The target is Immunity protein 50 of a polymorphic toxin system from Cohnella, possibly just one domain of it: MVIHFASSGAQLGSFKPFEVGDEEVVLTGLWLDNLEPSHRIVLEIEIGWDKPITSDLGELEIMIRKGDPNGEIVEWTQENCFNSTLTKIEVSTGEESSFQNYVLTVKSLGTRARIIGPYLLKGSVLTK

The starting design is a 64-residue minibinder: RKYYFLNEFRFQIGGEEQIKYVFFIKVGGKIRRVSLTIPEEEEDEVDEIAEEVLEDLLRKLRRR

Co-folded model of the target and the binder:
Amino acid sequence: MVIHFASSGAQLGSFKPFEVGDEEVVLTGLWLDNLEPSHRIVLEIEIGWDKPITSDLGELEIMIRKGDPNGEIVEWTQENCFNSTLTKIEVSTGEESSFQNYVLTVKSLGTRARIIGPYLLKGSVLTK
Amino acid sequence: RKYYFLNEFRFQIGGEEQIKYVFFIKVGGKIRRVSLTIPEEEEDEVDEIAEEVLEDLLRKLRRR
Repeated sequence: MVIHFASSGAQLGSFKPFEVGDEEVVLTGLWLDNLEPSHRIVLEIEIGWDKPITSDLGELEIMIRKGDPNGEIVEWTQENCFNSTLTKIEVSTGEESSFQNYVLTVKSLGTRARIIGPYLLKGSVLTK
Repeated sequence: RKYYFLNEFRFQIGGEEQIKYVFFIKVGGKIRRVSLTIPEEEEDEVDEIAEEVLEDLLRKLRRR
């Protein structure tokens, strides 16, 4: 059962598409509170992105960090695309603290990704 | 090979059929989850494209 949730992101068309390079950048973050050790947290990510025209294959590293943009990595994945894709990832986790900040970051070595949207980080708190 | 092909998902982007492949790759004693999305018309080339993804990942991890 979902107790509560929060989300943060941007809709398709609400921002100018931008390239992602070697430097890790923050896409968005969210704050969850009223957490108990008996709760399960489900983090959901959506990212619409494509490859720059100069690249042979798109590549995007995606991280969820907790606490701050340099915090512990909760999830890491490498997503690749021939032209474009809508990346969707679901992660289940738990927290001992009554609150937690989650940060969605991305990078692409050699600038092989362009964020076009949407992008979304959603956190749901559920009973175990 | 150093990876396992686990899942294949088919979906559409703007009316164009896409295939998403999920791999698990063992590198340096760690298992990494990697995905690749290609248009359906490139399905016959997936092994070649996947090898490029693997080589790219290995190069990045060797530098670490």

The site centres on a target strand running from Glu75 to Cys81, with Phe82 in the loop beyond. The binder's third strand pairs with it backbone to backbone, while the binder's helix reaches target Leu57, Glu59, Glu61 and Trp76. All structures here are computed, and every effect comes from comparing predicted interfaces rather than from measurement. Each mutant carries replacements in the baseline, meaning the best binder so far.

For binding to the target, is Arg32→Tyr + Asp56→Ser an upgrade or a downgrade? A predicted upgrade. On the binder's helix, Asp56 forms a salt bridge with target Arg112 but sits near the like charge of target Glu59. Serine gives up the bridge and hydrogen-bonds to that glutamate, plausibly relieving repulsion. On the binder's third strand, Tyr32 rests against target Trp76, as the arginine does. Either replacement may be responsible, and both enter the baseline.

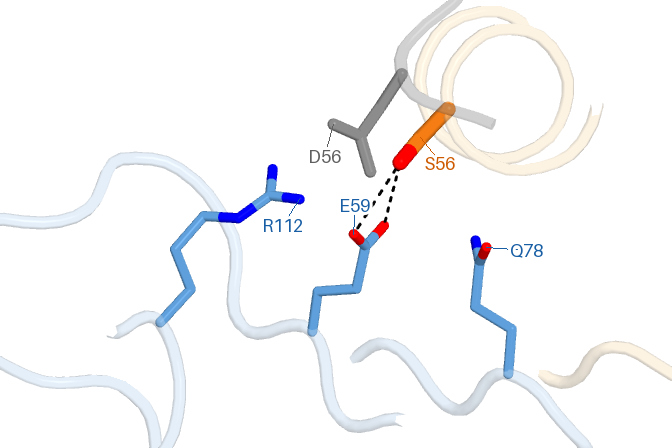
Asp56→Ser, with the old side chain gray, the new one orange, and target Glu59, Gln78 and Arg112 blue. Throughout, dashed lines are the polar contacts of just the one model drawn; only those that persist from model to model count as bonds in the text.

How does Tyr32→Phe + Leu57→Ala + Lys60→Tyr alter the interaction? The predicted interaction is greatly diminished, and no reliable complex emerges. All three binder positions touch target Trp76 in the baseline, and the lysine also bonds with target Glu59 and Gln78. Shrinking the leucine while removing that positive charge may undermine the helix's hold. The baseline stays.

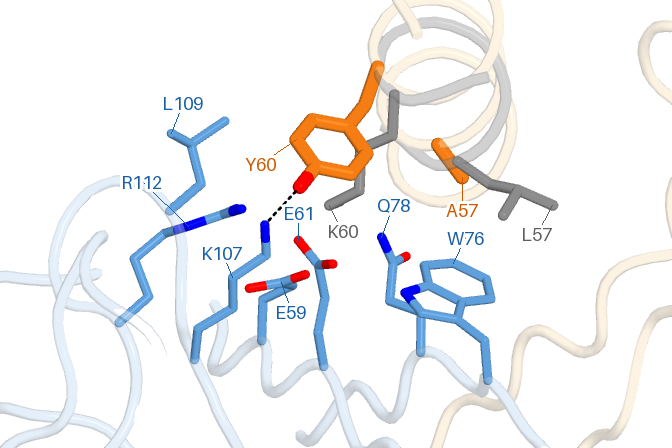
Lys60→Tyr + Leu57→Ala among target Glu59, Glu61, Trp76 and Gln78.

Does Arg33→Lys + Leu36→Pro leave binding unchanged? No, predicted binding falls sharply, and the binder cannot be placed with confidence. In the baseline, binder Arg33 pairs with target Glu79 and binder Leu36 lies against target Asn80. Lysine keeps the charge, but proline lacks an amide hydrogen and restricts the backbone, so distortion of the pairing strand is a reasonable suspicion. Neither is kept.

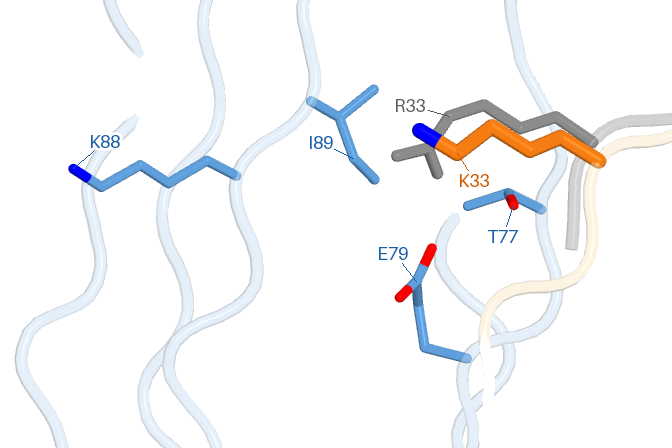
Arg33→Lys beside target Thr77, Glu79, Lys88 and Ile89.

At a best estimate, does Ser35→His + Ile38→Val + Lys60→Leu strengthen, weaken or preserve binding? It weakens it greatly, by this prediction. Binder His35 keeps the strand pairing but trades a hydrogen bond to target Glu79 for simple contact, and the shorter valine only grazes target Phe82. On the helix, leucine retains the lysine's packing but loses its salt bridge to target Glu59 and hydrogen bond to target Gln78. These losses may add up, and the mutant is dropped.

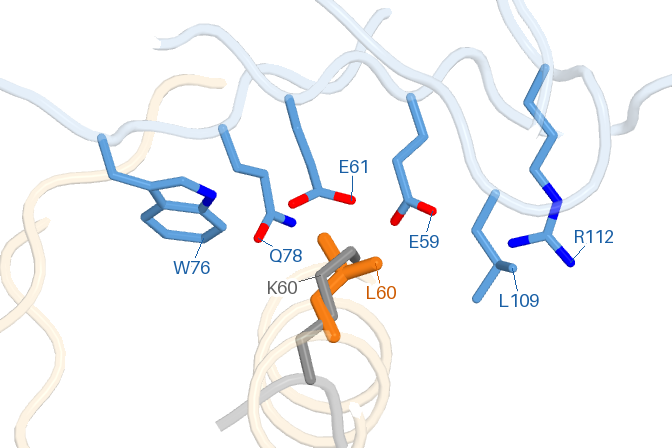
Lys60→Leu with target Glu59, Glu61, Trp76, Gln78 and Leu109.

Does Arg33→Ser + Val53→His damage binding? It does; modelled binding suffers badly, leaving no trustworthy arrangement to inspect. Serine cannot reproduce the arginine's salt bridge to target Glu79. Histidine puts a larger, polar ring where the helix's compact valine meets target Asn80. Either could be costly, and the baseline stands.

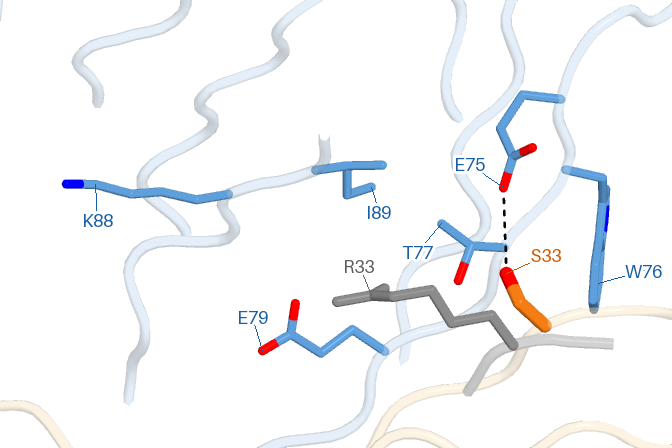
Arg33→Ser near target Glu75, Trp76, Thr77 and Glu79.

How would Leu36→Trp + Glu42→Lys change the binder's engagement with the target? It is expected to weaken engagement severely, with no dependable docking. Tryptophan may be too bulky for the strand position next to target Asn80. The lysine reverses the charge of a binder loop residue that leans on target Phe82. Their effects cannot be separated, and both are discarded.

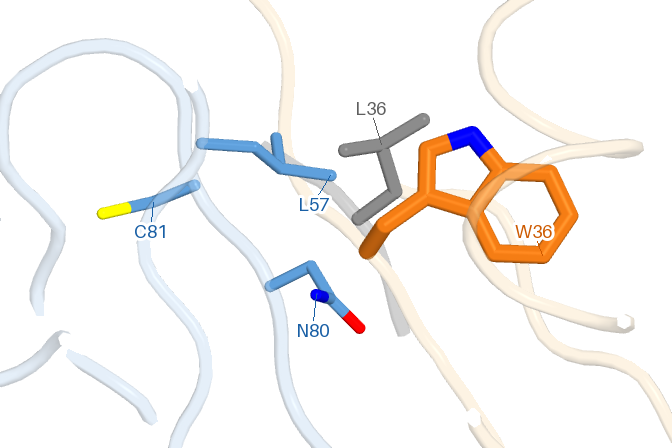
Leu36→Trp with target Leu57, Asn80 and Cys81.

Is Ser35→Lys + Thr37→Glu an upgrade or a downgrade? A large predicted downgrade, with the binder's position left uncertain. Both original residues sit in the middle of the strand pairing, where the serine hydrogen-bonds to target Glu79 and the threonine to target Thr85. Long, charged side chains may fit poorly here, and the new glutamate could repel target Glu79. The baseline is retained.

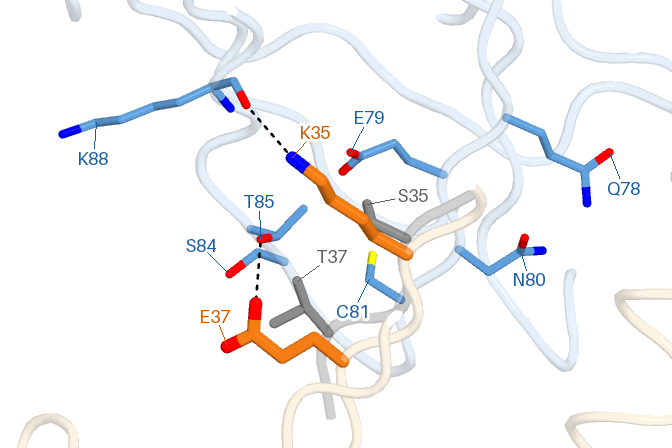
Ser35→Lys + Thr37→Glu opposite target Gln78, Glu79, Asn80 and Thr85.

What does Lys60→Arg + Arg64→Glu do to the interaction? The computed interaction is much diminished. Binder Arg60 makes salt bridges with target Glu59 and Glu61 and keeps the hydrogen bond to target Gln78, while the binder's last residue has no steady partner before or after. Binder Val53 loses a backbone hydrogen bond to target Gln78, but other bonds appear, so the contacts do not explain the drop. Neither replacement carries forward.

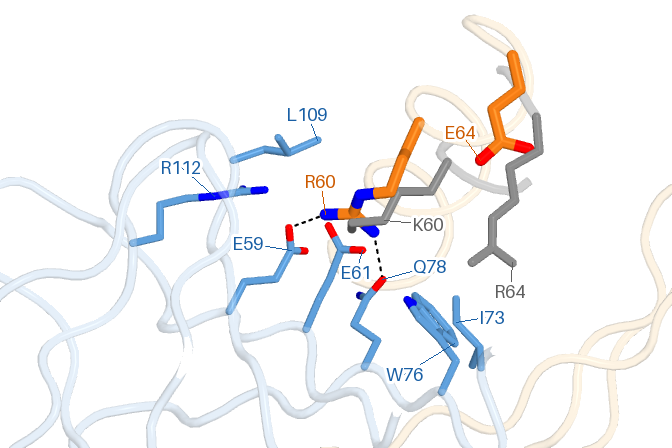
Lys60→Arg + Arg64→Glu with target Glu59, Glu61, Trp76 and Gln78.

Does Ile13→Leu + Ser35→Leu leave binding unchanged? No, predicted binding goes up. Binder Leu35 keeps the backbone bonds to target Gln78 and Asn80, and exchanges serine's hydrogen bond for packing across target Thr77 and Glu79. The carbon portions of these polar residues probably make a useful surface for leucine. On the binder's first strand, Leu13 reaches target Ser84 as well as Thr85. A few nearby contacts lapse, but binder Lys20 now bonds with target Glu79 and Thr85, and binder Arg33 pairs with target Glu75. This mutant becomes the baseline.

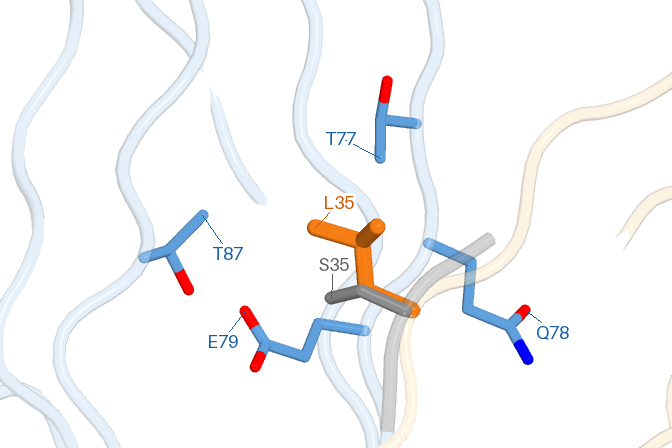
Ser35→Leu beside target Thr77, Gln78, Glu79 and Thr87.

Would you estimate that Leu35→Ala + Ile38→Met strengthens, weakens or preserves binding? It weakens it, as modelled. Alanine preserves the strand pairing but no longer covers target Thr77 and Glu79, and the newly gained bonds of binder Lys20 and Arg33 disappear. Methionine still contacts target Phe82, which makes the shortened side chain at binder position 35 the likelier cause. The baseline holds.

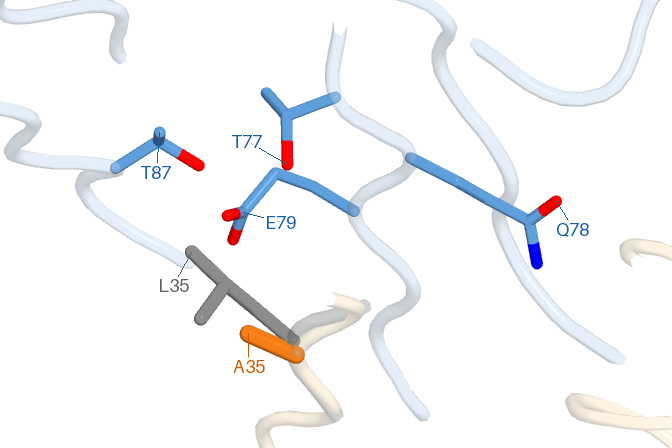
Leu35→Ala beside target Thr77, Gln78, Glu79 and Thr87.

Is binding harmed by Ile49→Val + Val53→Ile? It isn't; predicted binding is about the same. On the binder's helix, Val49 still reaches target Leu57 and Phe82, while Ile53 keeps target Asn80 and adds contact with target Leu57. This patch seems to tolerate a modest reshuffling of branched hydrophobic side chains. With no clear gain, the pair is not adopted.

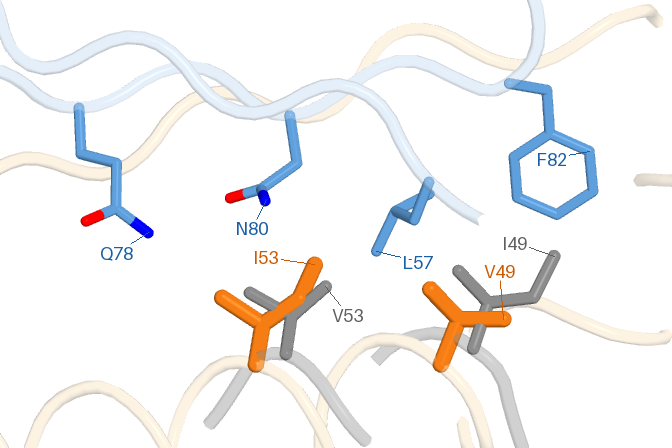
Ile49→Val + Val53→Ile facing target Leu57, Gln78, Asn80 and Phe82.

How would Lys20→Tyr + Leu36→Ser + Arg64→Tyr change engagement? Predicted engagement is far weaker, and no convincing complex forms. Replacing binder Arg64 removes a like charge near target Lys107. However, tyrosine on the second strand cannot keep the lysine's salt bridge to target Glu79, and serine takes away most of the hydrophobic side chain beside target Asn80. Those costs may outweigh any relief, and the mutant is set aside.

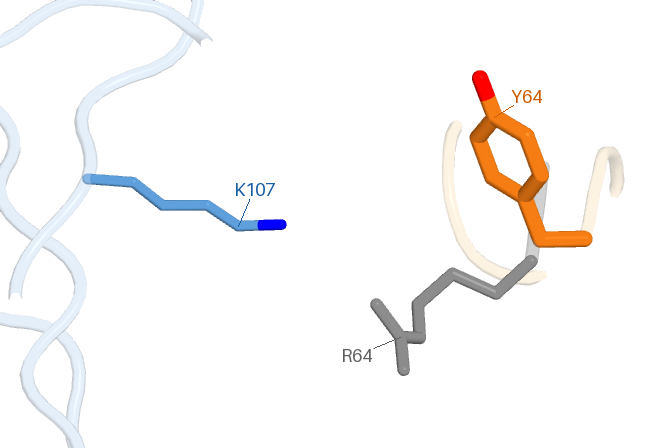
Arg64→Tyr near target Lys107, with the mutant laid onto the baseline's pose.

Is Leu35→Lys + Thr37→Ser + Val53→Thr a step up or down for binding? A long step down in the prediction, without a settled binding geometry. Lysine brings charge to the spot where leucine covers target Thr77 and Glu79. Serine removes a methyl group beside target Thr85, and threonine makes the helix more polar at target Asn80. Loss of nonpolar packing is a plausible common thread. None is kept.

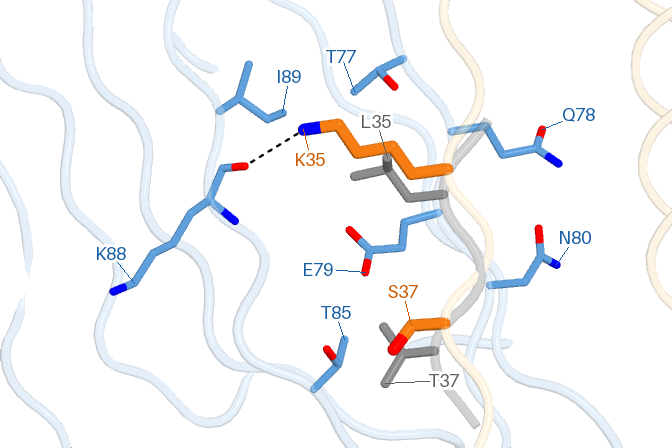
Leu35→Lys + Thr37→Ser with target Thr77, Glu79, Asn80 and Thr85.

How does Arg33→Gln + Leu35→Lys + Leu36→Gln alter the interaction? The modelled interaction is heavily diminished, again with no reliable placement. The binder's pairing strand loses both the charge that meets target Glu75 and two leucines that contact target Thr77, Glu79 and Asn80. Lysine near a glutamate looks attractive, yet all three mutants carrying binder Lys35 fare poorly, though always alongside other replacements. The baseline is unchanged.

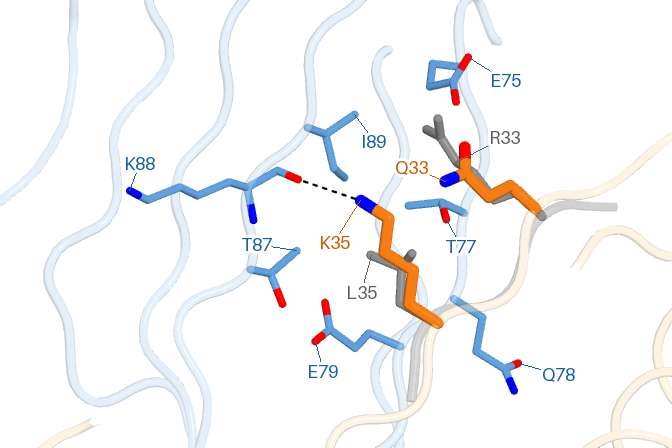
Arg33→Gln + Leu35→Lys along target Glu75, Thr77, Gln78 and Glu79.

Does binding stay the same with Arg33→Asn + Thr37→Gln? No, computed binding drops steeply, although the strands stay paired. Asparagine makes a backbone bond with target Gln78 but loses the arginine's links to target Glu75 and Thr77. Glutamine bonds to target Ser84 and Thr85 while giving up target Glu79. Binder Leu13 also loses its contact with target Ser84 and Thr85, perhaps displaced by the longer glutamine. The pair is rejected.

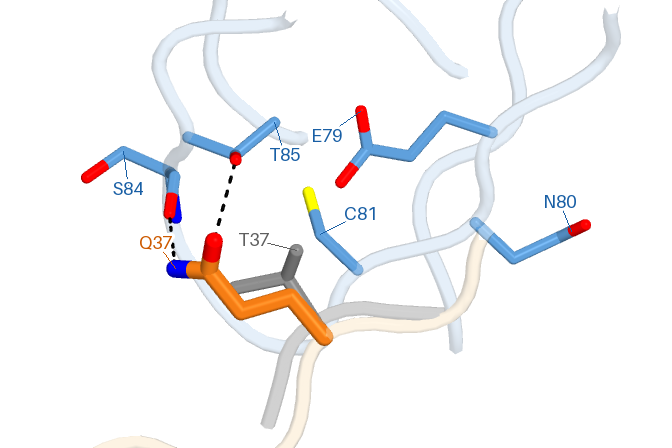
Thr37→Gln among target Glu79, Asn80, Cys81, Ser84 and Thr85.

What is your best estimate for Ile49→Val + Leu57→Val + Leu61→Lys: stronger, weaker or preserved binding? Stronger, by this prediction. Binder Val49 maintains the contacts with target Leu57 and Phe82. Farther along the helix, the binder's own Leu57 only brushes target Trp76 in the baseline, and its Leu61 has no steady partner. Their replacements both settle against that tryptophan. Fuller coverage of the aromatic ring probably helps, though no replacement is tested alone. All three join the baseline.

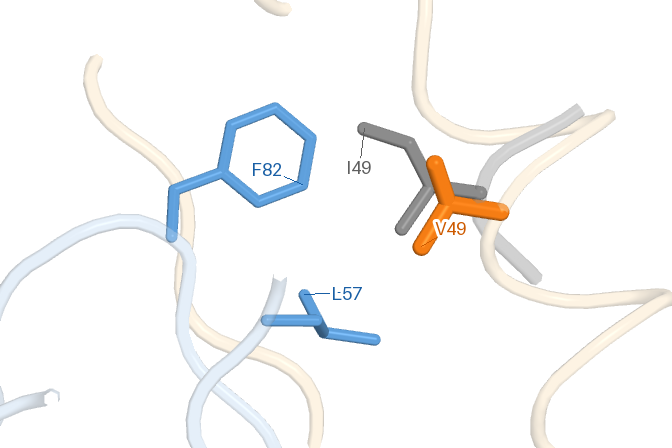
Ile49→Val next to target Leu57 and Phe82.

Does Phe11→Tyr + Val34→Ala + Val53→Ile damage binding? It does; predicted binding suffers. Binder strand positions 11 and 34 only skim target Thr85 and Gln78, respectively, before and after, and the isoleucine stays against target Asn80. Binder Lys20 loses its hydrogen bond to target Thr85, but the helix gains contacts, so the interface offers no clear explanation. The baseline remains.

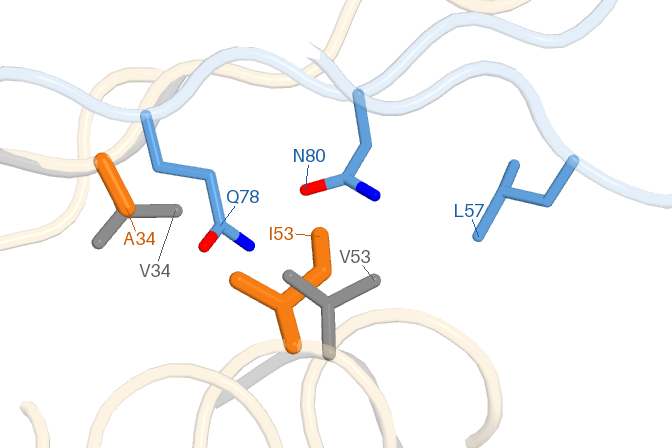
Val34→Ala + Val53→Ile with target Leu57, Gln78 and Asn80.

How would Leu35→Ala + Val53→Ile affect engagement with the target? It is predicted to weaken engagement greatly. Isoleucine adds contact with target Leu57, but alanine uncovers target Thr77 and Glu79. Binder Lys20 lets go of target Thr85, and binder Arg33 switches from target Glu75 to Glu79. The earlier alanine mutant shows the same pattern, suggesting that binder Leu35 both packs and helps position its neighbours. This mutant is not carried forward.

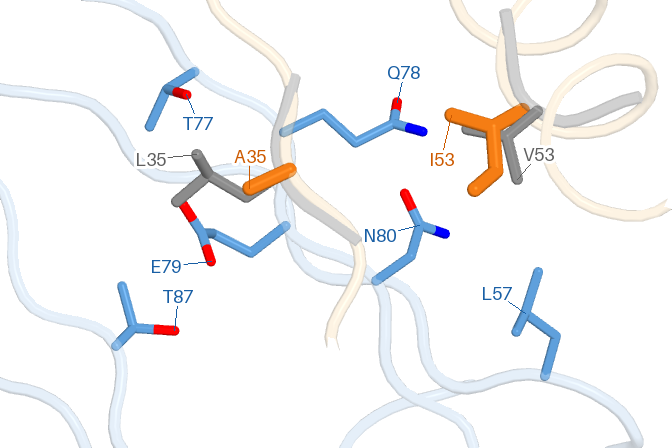
Leu35→Ala + Val53→Ile with target Leu57, Thr77, Glu79 and Asn80.

The best design overall carries Ile13→Leu + Arg32→Tyr + Ser35→Leu + Ile49→Val + Asp56→Ser + Leu57→Val + Leu61→Lys. Its interface is confidently modelled and predicted to be far better than the starting one.

Its sequence is: RKYYFLNEFRFQLGGEEQIKYVFFIKVGGKIYRVLLTIPEEEEDEVDEVAEEVLESVLRKKRRR

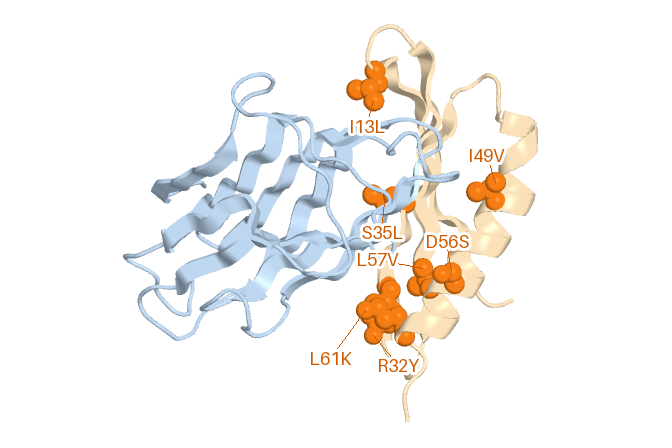
The whole final complex, with the target pale blue, the binder pale orange and side chains that differ from the start as orange spheres.

Against this target, the predictions favor a binder strand whose positions 33, 35 and 37 pair with the backbone of target Gln78, Asn80 and Phe82. The preferred side chains are arginine at 33 for target Glu75 and Thr77, leucine at 35 over target Thr77 and Glu79, leucine at 36 against target Asn80, and threonine at 37 for target Glu79 and Thr85. Binder Leu13 and Lys20 support this row from the other strands.

They also favor covering the site's two aromatic residues: target Phe82 with binder Ile38, Pro39, Glu42 and Val49, and target Trp76 with binder Tyr32, Val57 and Lys61. The binder's helix does best with a compact valine at 53, a small neutral residue at 56, and lysine at 60 facing target Glu59 and Glu61.

Because every mutant combines replacements, the warnings are inferences. The predictions disfavor proline, very bulky or polar residues at binder position 36, alanine or lysine at 35, and giving up binder Arg33, Thr37 or Lys60, even for a chemically similar side chain.